# Reading an Antibody Interface on a Gossypium TF-B3 Domain, One Trial at a Time

The target is a TF-B3 domain-containing protein from Gossypium, possibly one domain of the full protein.

Target sequence: MTEKFKVVLDQIKKEKLRFHHSGGALPTVSSDLPVRDENGRSWKFNCKSEGGNFFSLSGTEWRSFAKSKVNPMVTLYWEEDEHVYTIRVRNF

Starting antibody, heavy (H:) and light (L:) variable chains, each numbered sequentially: VH: EVQLVQSGAEVKKPGESLKISCKGSGYISKYDWIGWVRQMPGKGLEWMGVIRPYKSIKRYSPSFQGQVTISADKSISTAYLQWSSLKASDTAMYYCARDPGLLDPGLWDNGLAVWGKGTTVTVSS VL: QSVLTQPPSASGTPGQRVTISCSGSSSKFGGYDLYWYQQLPGTAPKLFIYRDDKRPSGVPDRFSGSKSGTSASLAISGLRSEDEADYYCAARVGFYPTWVFGTGTKVTVL

Co-folded model of the target and the binder:
């Protein structure tokens, strides 16, 4: 299990999250990133490479995922053995 | 065209062991999971558990933990369901189904879209 | 333990609209992706609806799915005799492929 990012979302990040990551497994071009949450729901976040190992998550499903919480801490993991991205939310 | 080919019908007596199979034909990704579903006569679908054959990672439904063994042979793209001692209550149809792993948008998860035709297991004296 | 509850039966005459409900006993139901399967007599289940409201290729558009925070529905418009089957809702629950099936609904075409 490899952490890709851990971030507290503000209103700007709920619209579009930009993060740095130099590891593999993220798209090299703009594409949908399939992610599974703690309830087993599958999300299709728009994932763009922005150069320099920067990436962004955006789109309707990202906004829907982010919108129901106040300043959530969100962690994205890569699960090597299960071959899946997982996303976890801690509310404050 | 992925297909799941299940082994033939079984007629057994209580106390006998049994191992039934589910072989993937066509392209089966190393990321795919194979799940097992029981359907007792006249009853609904029950999730038994799942295996990712490439890594031999398996999960059981709580109702079936310790009741059956799920295993796989990745070299022949085959998953197995096994009983050490059959009961009359094991009489049912057993389906296998593929749950594809999340890889990229072109392989987006449609859930259990590919099913075997089922293996009928009859356990009676 | 999550349970997905469906009515045991539903019926209609050809051309009518039939709706099958699916409700969860868990407060997490609103967070599930819902799936629907048709099972014709003597055959394996077939995927009809995935991720709440999407149809795979080859499923007629008279089948539609919807979901709210506490329940989901499969609607069959323009009911036909070939729609007589058992229908199951289902959800993947948790990070890994662990599934729960609904109790099932027998649809009868009168």
């Amino acid at each position: 299990m490899t952490e890709k990012f851990k971030v507290v979302l503000d209103q700007i990040k709920k619209e579009k999250l930009r993060f740095h990551h130099s590891g593999g497994a993220l798209p090299t071009v703009s594409s949908d990133l399939p992610v599974r949450d703690e309830n087993g729901r599958s999300w299709k976040f728009n994932c763009k490479s922005e150069g320099g190992n920067f990436f962004s998550l955006s789109g309707t499903e990202w906004r829907s995922f982010a919108k129901s919480k106040v300043n959530p801490m969100v962690t994205l993991y890569w699960e090597e053995d299960e071959h899946v991205y997982t996303i976890r939310v801690r509310n404050f | 065209e992925v297909q799941l080919v299940q082994s033939g019908a079984e007629v057994k007596k209580p106390g006998e062991s049994l191992k039934i199979s589910c072989k993937g034909s066509g392209y089966i990704s190393k990321y795919d999971w194979i799940g097992w579903v029981r359907q007792m006569p006249g009853k609904g679908l029950e999730w038994m558990g799942v295996i990712r054959p490439y890594k031999s990672i398996k999960r059981y439904s709580p109702s079936f933990q310790g009741q059956v063994t799920i295993s796989a042979d990745k070299s022949i793209s085959t998953a197995y369901l096994q009983w050490s001692s059959l009961k009359a209550s094991d009489t049912a149809m057993y389906y296998c189904a593929r749950d594809p792993g999340l890889l990229d948008p072109g392989l987006w998860d449609n859930g259990l879209a590919v099913w075997g035709k089922g293996t009928t297991v009859t356990v009676s004296s | 333990q999550s349970v997905l509850t469906q009515p045991p039966s539903a019926s209609g005459t050809p051309g009518q609209r039939v709706t099958i409900s699916c409700s969860g006993s868990s407060s997490k139901f609103g967070g599930y992706d819902l799936y629907w399967y048709q099972q014709l007599p003597g055959t394996a289940p077939k995927l009809f609806i995935y991720r709440d409201d999407k149809r795979p290729s080859g499923v007629p558009d008279r089948f539609s799915g919807s979901k709210s925070g506490t329940s989901a529905s499969l609607a069959i418009s323009g009911l036909r005799s070939e729609d007589e089957a058992d229908y199951y809702c289902a959800a993947r629950v948790g990070f890994y492929p662990t599934w729960v099936f609904g109790t099932g609904t027998k649809v009868t075409v009168l």

The structures here are predicted, and the binding outcomes are computed from interface scores on those structures; nothing was measured.

## Trial 1: H:K55Y with L:V93Y

Q: Kindly let me know what you would expect H:K55Y, in the second heavy CDR, and L:V93Y, in the third light CDR, to do to the strength of binding, if anything.

A: Probably weaken it, and by a lot, so the starting antibody remains the working design. Before the swaps, H:K55 only grazes the target's D81, and L:V93 only grazes its N39. With both tyrosines in, the model finds no placement it trusts, so there are no new contacts to read. One possible factor is charge: tyrosine gives up lysine's positive charge beside an acidic residue. The two swaps came together, so neither can be blamed alone.

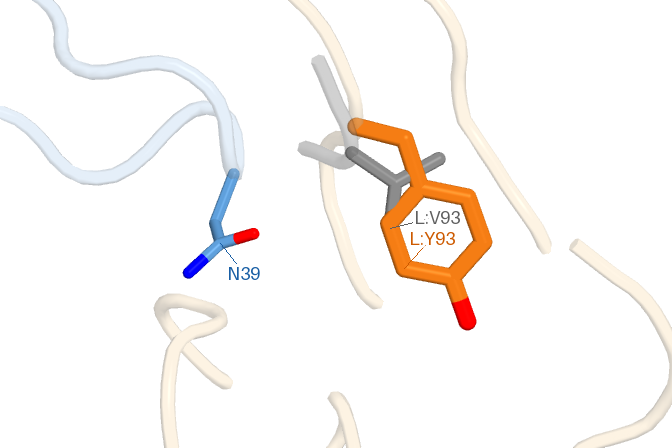
Close-up of L:V93Y, with the old side chain in gray, the new one in orange and the target's N39 in blue. The close-ups each come from a single predicted structure, whose polar contacts are dashed; some don't hold up in repeat predictions, and the text doesn't count them.

## Trial 2: L:R51Y with L:R92P

Q: Would L:R51Y, in the second light CDR, together with L:R92P, in the third, be a gain or a loss for binding to the target?

A: A loss, and a large one by prediction; the working design stands. In it, L:R51 forms a salt bridge with the target's E61. L:R92 is in a more mixed position, packing against the target's R36 while sharing its positive charge. The double variant gives no reliable pose. Tyrosine carries no charge to pair with E61, which may be part of the problem, but the trial doesn't separate that from the effect of the proline.

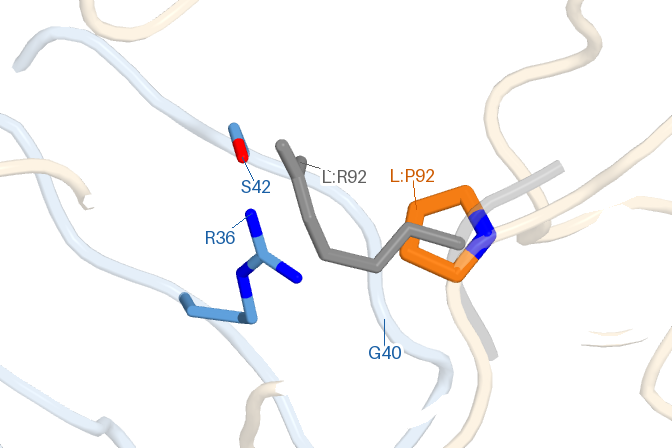
Close-up of L:R92P, with the target's R36, G40 and S42 in blue.

## Trial 3: L:G30W with L:F95Y

Q: Suppose L:G30W, in the first light CDR, and L:F95Y, in the third, were present. Would this binder become a poorer binder of the target?

A: Yes, a poorer one, according to the prediction, and the working design is unchanged. L:F95 is a busy residue, packing on the target's R36, D37, E38, T86 and R88. L:G30 merely brushes R41. The model can't place the variant with confidence, so the contacts don't explain the result. Tyrosine is still aromatic at 95, while tryptophan is far bulkier than glycine at 30, so crowding is a possibility, though no more than that.

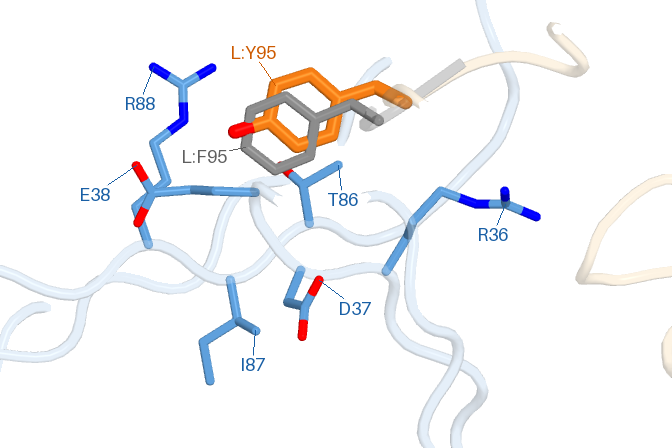
Close-up of L:F95Y, with the target's R36, D37, E38, T86, I87 and R88 in blue.

## Trial 4: L:G94P with L:F95P

Q: Kindly let me know what you would expect two neighboring prolines, L:G94P and L:F95P, to do to the strength of binding, if anything.

A: Probably weaken it, with a large predicted drop, so the working design carries on as before. L:G94 lies lightly along the target's stretch from R36 to G40, and L:F95 packs its ring over much of the same area and onto T86 and R88. No dependable pose comes back for the variant. Proline is smaller than phenylalanine and has no aromatic ring, so lost packing at 95 is a fair guess. The share owed to 94 is unknown.

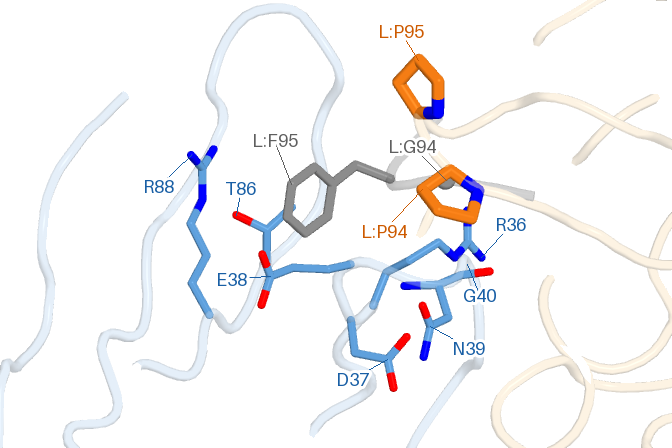
Close-up of L:F95P and L:G94P, laid onto the earlier design's pose, with the target's R36, D37, E38, N39, G40, T86 and R88 in blue.

## Trial 5: H:W33Y with H:W108F

Q: Would H:W33Y, in the first heavy CDR, together with H:W108F, in the third, be a gain or a loss for binding to the target?

A: A gain, as predicted, and this pair becomes the working design. H:W33 had packed on the target's E82; H:Y33 instead makes H-bonds to E82 and to its backbone. H:F108 keeps the packing on P34, S42 and K44 but gives up W43. Nearby, H:L102 now packs on V35 and R36, and H:L103 on W78. A likely contributor is that tyrosine offers a polar group to acidic E82, though the trial can't divide the credit between the two swaps.

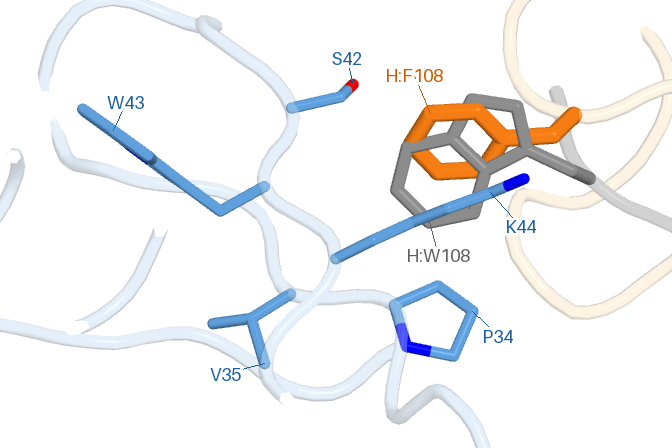
Close-up of H:W108F, with the target's P34, V35, S42, W43 and K44 in blue.

## Trial 6: H:Y31K with H:R52Q

Q: Suppose the working design carried H:Y31K, in the first heavy CDR, and H:R52Q, in the second. Would it become a poorer binder of the target?

A: Yes, a poorer one by prediction, and both swaps are dropped. H:K31 still packs on the target's H83, just as the tyrosine did. At 52, arginine's H-bond to the backbone of D81 disappears, and glutamine has only slight contact there. H:I57 picks up packing on E82, while L:Y96 loses an H-bond to E79. Glutamine is uncharged, which may suit this acidic patch less well than arginine, but the swap at 31 is not cleared.

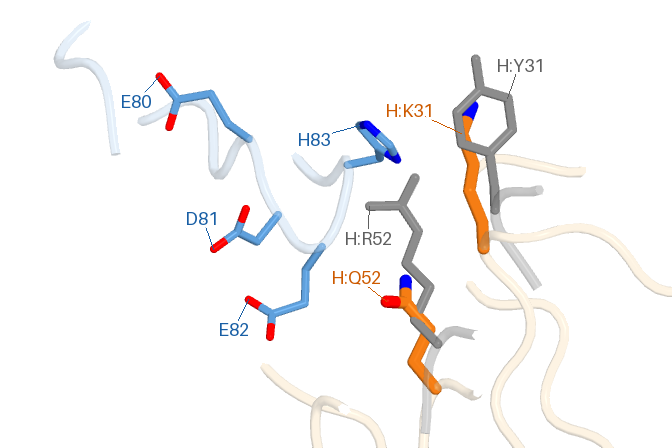
Close-up of H:R52Q and H:Y31K, with the target's E80, D81, E82 and H83 in blue.

## Trial 7: H:R52N with L:G31W

Q: Kindly let me know what you would expect H:R52N, in the second heavy CDR, and L:G31W, in the first light CDR, to do to the strength of binding, if anything.

A: Probably weaken it, and heavily, the model predicts; the working design keeps its place. H:R52 is again the residue with an H-bond to the backbone of the target's D81, while L:G31 sits lightly against N39 and R41. The variant's pose is too uncertain to interpret. Asparagine removes the positive charge near D81 and E82, and tryptophan puts great bulk where there was none. Either could matter.

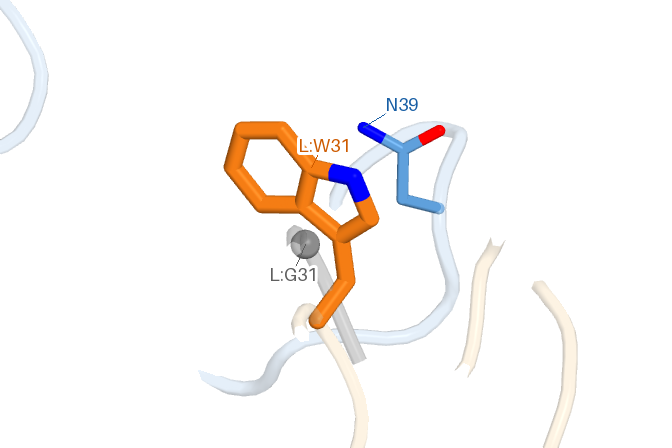
Close-up of L:G31W, with the target's N39 in blue.

## Trial 8: H:F108L with L:Y96T

Q: Would H:F108L and L:Y96T, each in the third CDR of its chain, be a gain or a loss for binding to the target?

A: A loss, on the computed ranking, so neither swap is kept. H:L108 has only faint contact with the target's P34, S42 and K44, where phenylalanine packed firmly. L:T96 loses both the H-bond to E79 and the packing on E79 and E82. The salt bridge from H:R59 to E82 also goes. H:L102 and H:L103 find some new neighbors, including H83 and V84, but H:L102 leaves P34 and V35. Both new side chains are smaller and lack a ring, which probably explains the thinner contact.

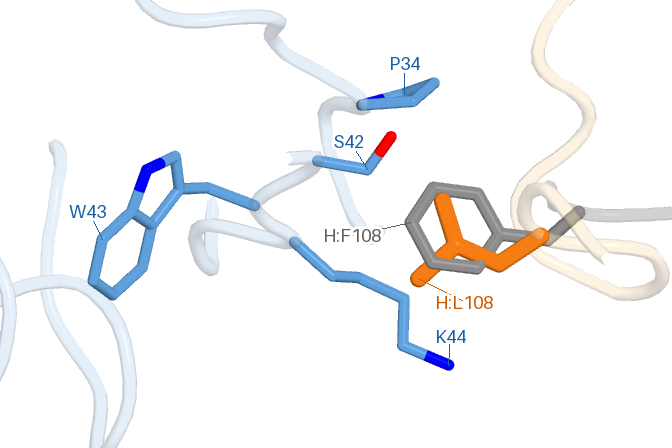
Close-up of H:F108L, with the target's P34, S42, W43 and K44 in blue.

## Trial 9: H:I57S with H:F108W

Q: Suppose H:I57S, in the second heavy CDR, and H:F108W, in the third, were present. Would the working design become a poorer binder of the target?

A: Yes, a poorer one is predicted, and the working design stays put. The returning tryptophan at 108 recovers packing on the target's W43 and keeps P34, S42 and K44. At 57, though, isoleucine's packing on D81 is lost, and serine holds no steady contact. L:Y96 also loses its H-bond to E79. Serine is small and polar, so it may simply have too little surface to offer here. The extra contact from tryptophan does not rescue the pair.

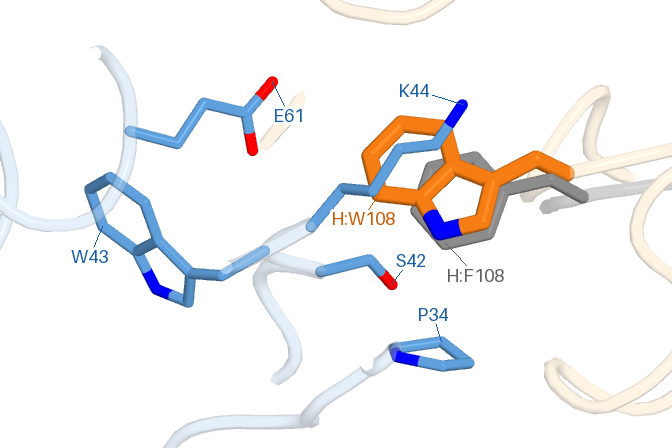
Close-up of H:F108W, with the target's P34, S42, W43, K44 and E61 in blue.

## Trial 10: H:R52K with L:Y96H

Q: Kindly let me know what you would expect H:R52K, in the second heavy CDR, and L:Y96H, in the third light CDR, to do to the strength of binding, if anything.

A: Probably strengthen it, so the working design now carries both. H:R52 had one H-bond, to the backbone of the target's D81. H:K52 H-bonds to the backbone of E82 and to H83, and packs on both residues. L:H96 keeps what tyrosine had, an H-bond to E79 and packing on E79 and E82. H:K55 and H:I57 also gain packing, on H83 and E82. Lysine preserves the positive charge beside acidic residues, which fits the predicted gain, though histidine's share can't be ruled out.

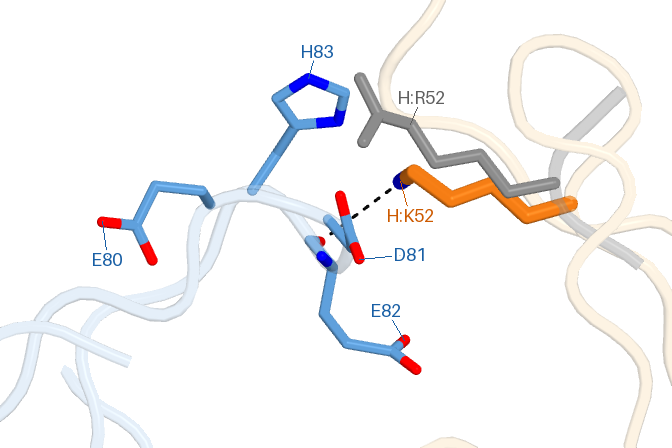
Close-up of H:R52K, with the target's E80, D81, E82 and H83 in blue.

## Trial 11: H:Y31D with L:R51Q

Q: Would H:Y31D, in the first heavy CDR, together with L:R51Q, in the second light CDR, be a gain or a loss for binding to the target?

A: A loss, by prediction, and the working design is retained. Locally the swaps look respectable: H:D31 still packs on the target's H83 and adds an H-bond to it, and L:Q51 H-bonds to S42, which arginine hardly met. The cost shows up next door. H:K52 loses its H-bond and packing with H83, and H:K55 loses a salt bridge with D81. Those losses may outweigh the local gains, but which swap causes them is unclear.

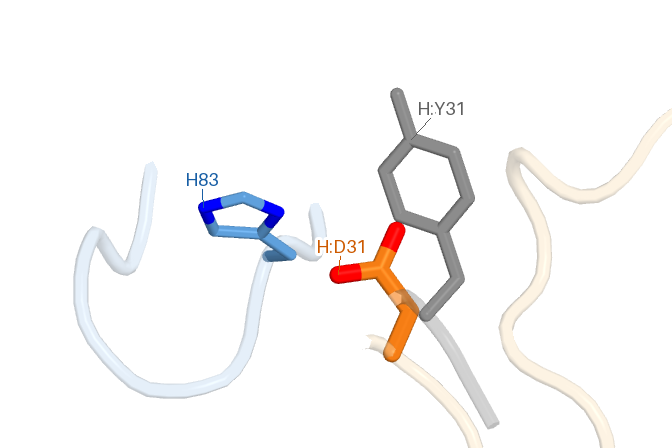
Close-up of H:Y31D, with the target's H83 in blue.

## Trial 12: L:G31D with L:F95D

Q: Suppose L:G31D, in the first light CDR, and L:F95D, in the third, were present. Would the working design become a poorer binder of the target?

A: Yes, a much poorer one in the model's estimate, so both are set aside. L:D31 gains packing on the target's N39, and L:R51 regains a salt bridge with E61. But at 95 the broad packing on D37, E38, T86 and R88 shrinks to E38 alone, and the new acid sits near E79, another negative charge. H:K52 and L:H96 each lose an H-bond as well. Trading an aromatic ring for a negative charge beside acidic residues is a plausible cause.

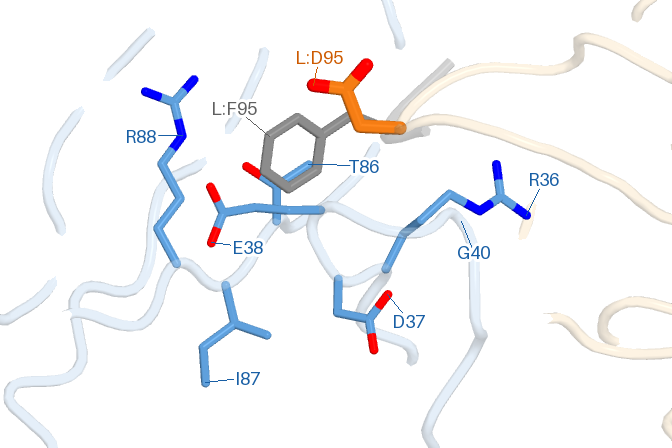
Close-up of L:F95D, with the target's R36, D37, E38, G40, T86, I87 and R88 in blue.

## Trial 13: H:I28T with L:D33Q

Q: Kindly let me know what you would expect H:I28T, in the first heavy CDR, and L:D33Q, in the first light CDR, to do to the strength of binding, if anything.

A: Probably strengthen it, and the pair joins the working design. Position 28 has no steady contact with the target before or after. At 33, aspartate's salt bridge with the target's R41 goes, but glutamine still packs on R41, keeps the H-bond to the backbone of S42 and adds another to S42. Meanwhile L:D52 takes up a salt bridge with R41, and H:K30 packs on H83. Polar glutamine may suit S42 while L:D52 handles the charge, though an indirect effect from 28 remains possible.

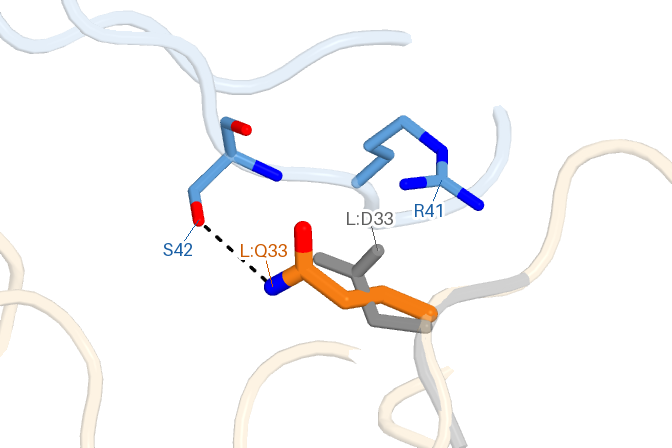
Close-up of L:D33Q, with the target's R41 and S42 in blue.

## Trial 14: H:Y33L with L:G30N

Q: Would H:Y33L, in the first heavy CDR, together with L:G30N, in the first light CDR, be a gain or a loss for binding to the target?

A: A loss, the prediction says, and the working design holds. H:Y33 had an H-bond to the target's E82; H:L33 has no steady contact at all, and neither does L:N30. Around them, H:K52 stops packing on H83, H:K55 on D81 and H:L103 on P34. H:L102 does gain V84. Leucine's side chain can't form an H-bond with E82, which is a likely part of the loss.

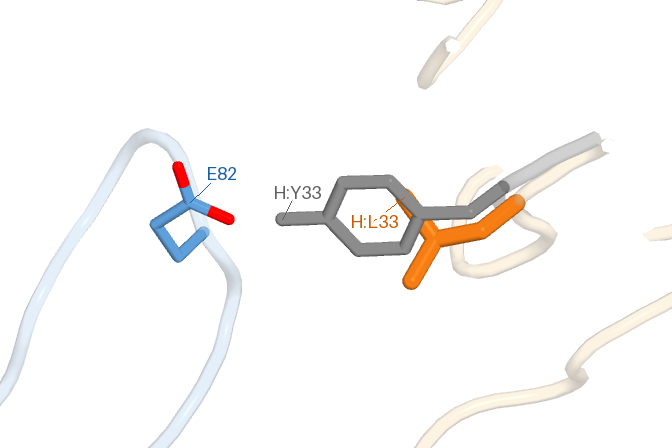
Close-up of H:Y33L, with the target's E82 in blue.

## Trial 15: H:I57W with L:D52A

Q: Suppose H:I57W, in the second heavy CDR, and L:D52A, in the second light CDR, were present. Would the working design become a poorer binder of the target?

A: Yes, a far poorer one by prediction, and neither swap goes forward. H:W57 packs on the target's E82 and H-bonds to it, but no longer packs on D81. L:A52 loses the salt bridge with R41 and touches nothing steadily. H:K55 also drops its salt bridge with D81, and H:K30 its packing on H83. Alanine has no charge to offer R41, so that lost pairing is a reasonable suspect, alongside the disturbance on the heavy side.

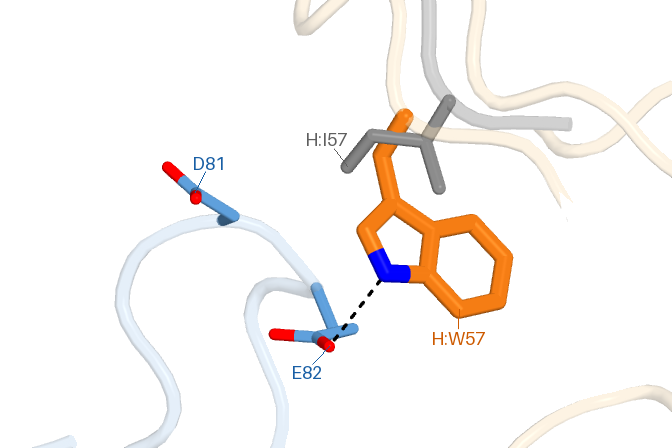
Close-up of H:I57W, with the target's D81 and E82 in blue.

## Trial 16: H:K52H with L:G94T

Q: Kindly let me know what you would expect H:K52H, in the second heavy CDR, and L:G94T, in the third light CDR, to do to the strength of binding, if anything.

A: Probably weaken it, with a large predicted loss; the working design is untouched. H:K52 is well connected, with H-bonds to the target's H83 and the backbone of E82, and packing on both. L:G94 is only in light contact with R36 through G40. The model can't settle on a pose for the variant. Histidine is less reliably charged than lysine, which may matter beside E82, but threonine's added bulk could also contribute.

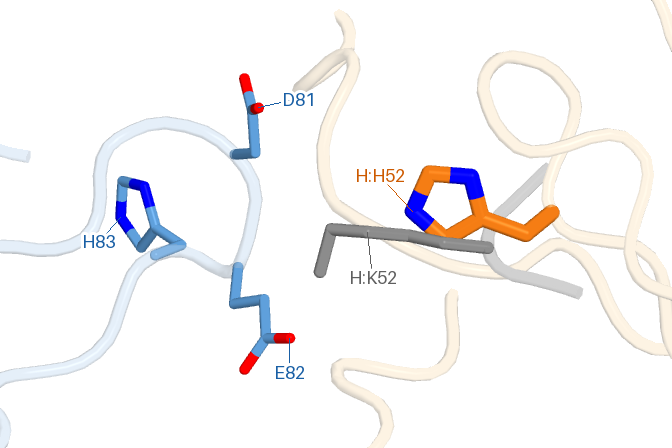
Close-up of H:K52H, with the target's D81, E82 and H83 in blue.

## Trial 17: H:L102Q with L:G94Q

Q: Would H:L102Q and L:G94Q, each in the third CDR of its chain, be a gain or a loss for binding to the target?

A: A loss, and a large one as modelled, so the working design stays as it is. H:L102 packs on the target's P34, V35, R36 and S42, while L:G94 again has only light contact. With both glutamines, no trustworthy pose emerges. Glutamine is polar and a weaker match than leucine for P34 and V35, which may explain some of the drop. The swap at 94 clouds the reading.

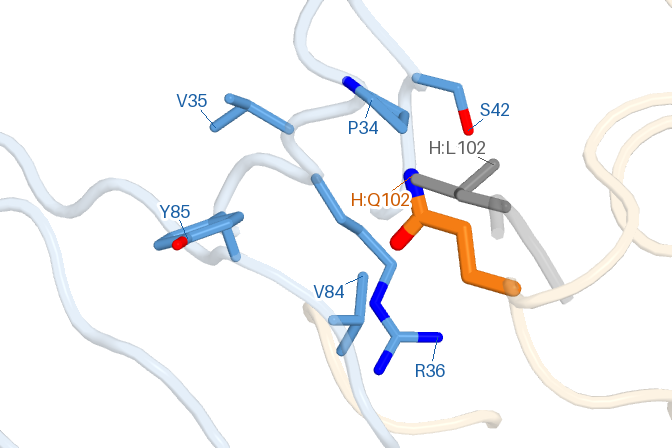
Close-up of H:L102Q, with the target's P34, V35, R36, S42, V84 and Y85 in blue.

## The final design

The best design is the one set in trial 13. It carries H:I28T, H:W33Y, H:R52K, H:W108F, L:D33Q and L:Y96H, and is predicted to bind far better than the starting antibody.

Final heavy and light chains: VH: EVQLVQSGAEVKKPGESLKISCKGSGYTSKYDYIGWVRQMPGKGLEWMGVIKPYKSIKRYSPSFQGQVTISADKSISTAYLQWSSLKASDTAMYYCARDPGLLDPGLFDNGLAVWGKGTTVTVSS VL: QSVLTQPPSASGTPGQRVTISCSGSSSKFGGYQLYWYQQLPGTAPKLFIYRDDKRPSGVPDRFSGSKSGTSASLAISGLRSEDEADYYCAARVGFHPTWVFGTGTKVTVL

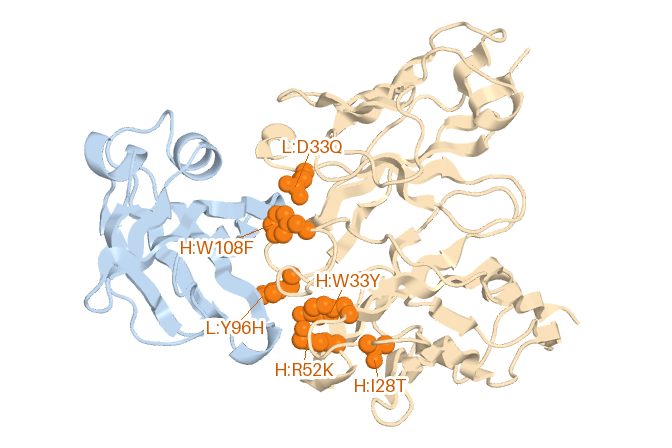
The whole final complex, with the target in pale blue, the binder in pale orange and the side chains that differ from the start as orange spheres.

## What this target wants from a binder

Every trial changed two residues at once, so these lessons are what the predictions favor, not proof about any single position.

The target's acidic stretch at D81 and E82, with H83 beside it, favors positive and H-bonding side chains from the heavy chain. Lysine at H:52 does best; arginine serves, while glutamine, asparagine and histidine all appear in losing pairs. H:K55 and H:R59 add salt bridges to D81 and E82. Tyrosine suits H:33, where leucine loses the H-bond to E82. At H:57, isoleucine is the safest choice, with serine and tryptophan both in weaker variants. Tyrosine at H:31 is worth keeping too.

Around P34, V35 and S42, the third heavy CDR needs greasy contact. Leucine at H:102 and phenylalanine at H:108 are favored. Tryptophan at 108 also packs well, but it appears only in the weaker pairings, and leucine there makes thin contact.

On the light chain, L:F95 deserves protection: tyrosine, proline and aspartate all come with losses, and an acid there sits close to the target's own acids. Glutamine at L:33 works alongside L:D52, whose negative charge pairs with R41. L:R51 can reach E61, and histidine at L:96 keeps contact with E79 and E82.

Avoid filling the light chain's glycines at 30, 31 and 94. Every variant that does so is predicted to be worse, though always with a second swap in play. Above all, avoid removing positive charge near D81 and E82, or adding negative charge near E38 and E79.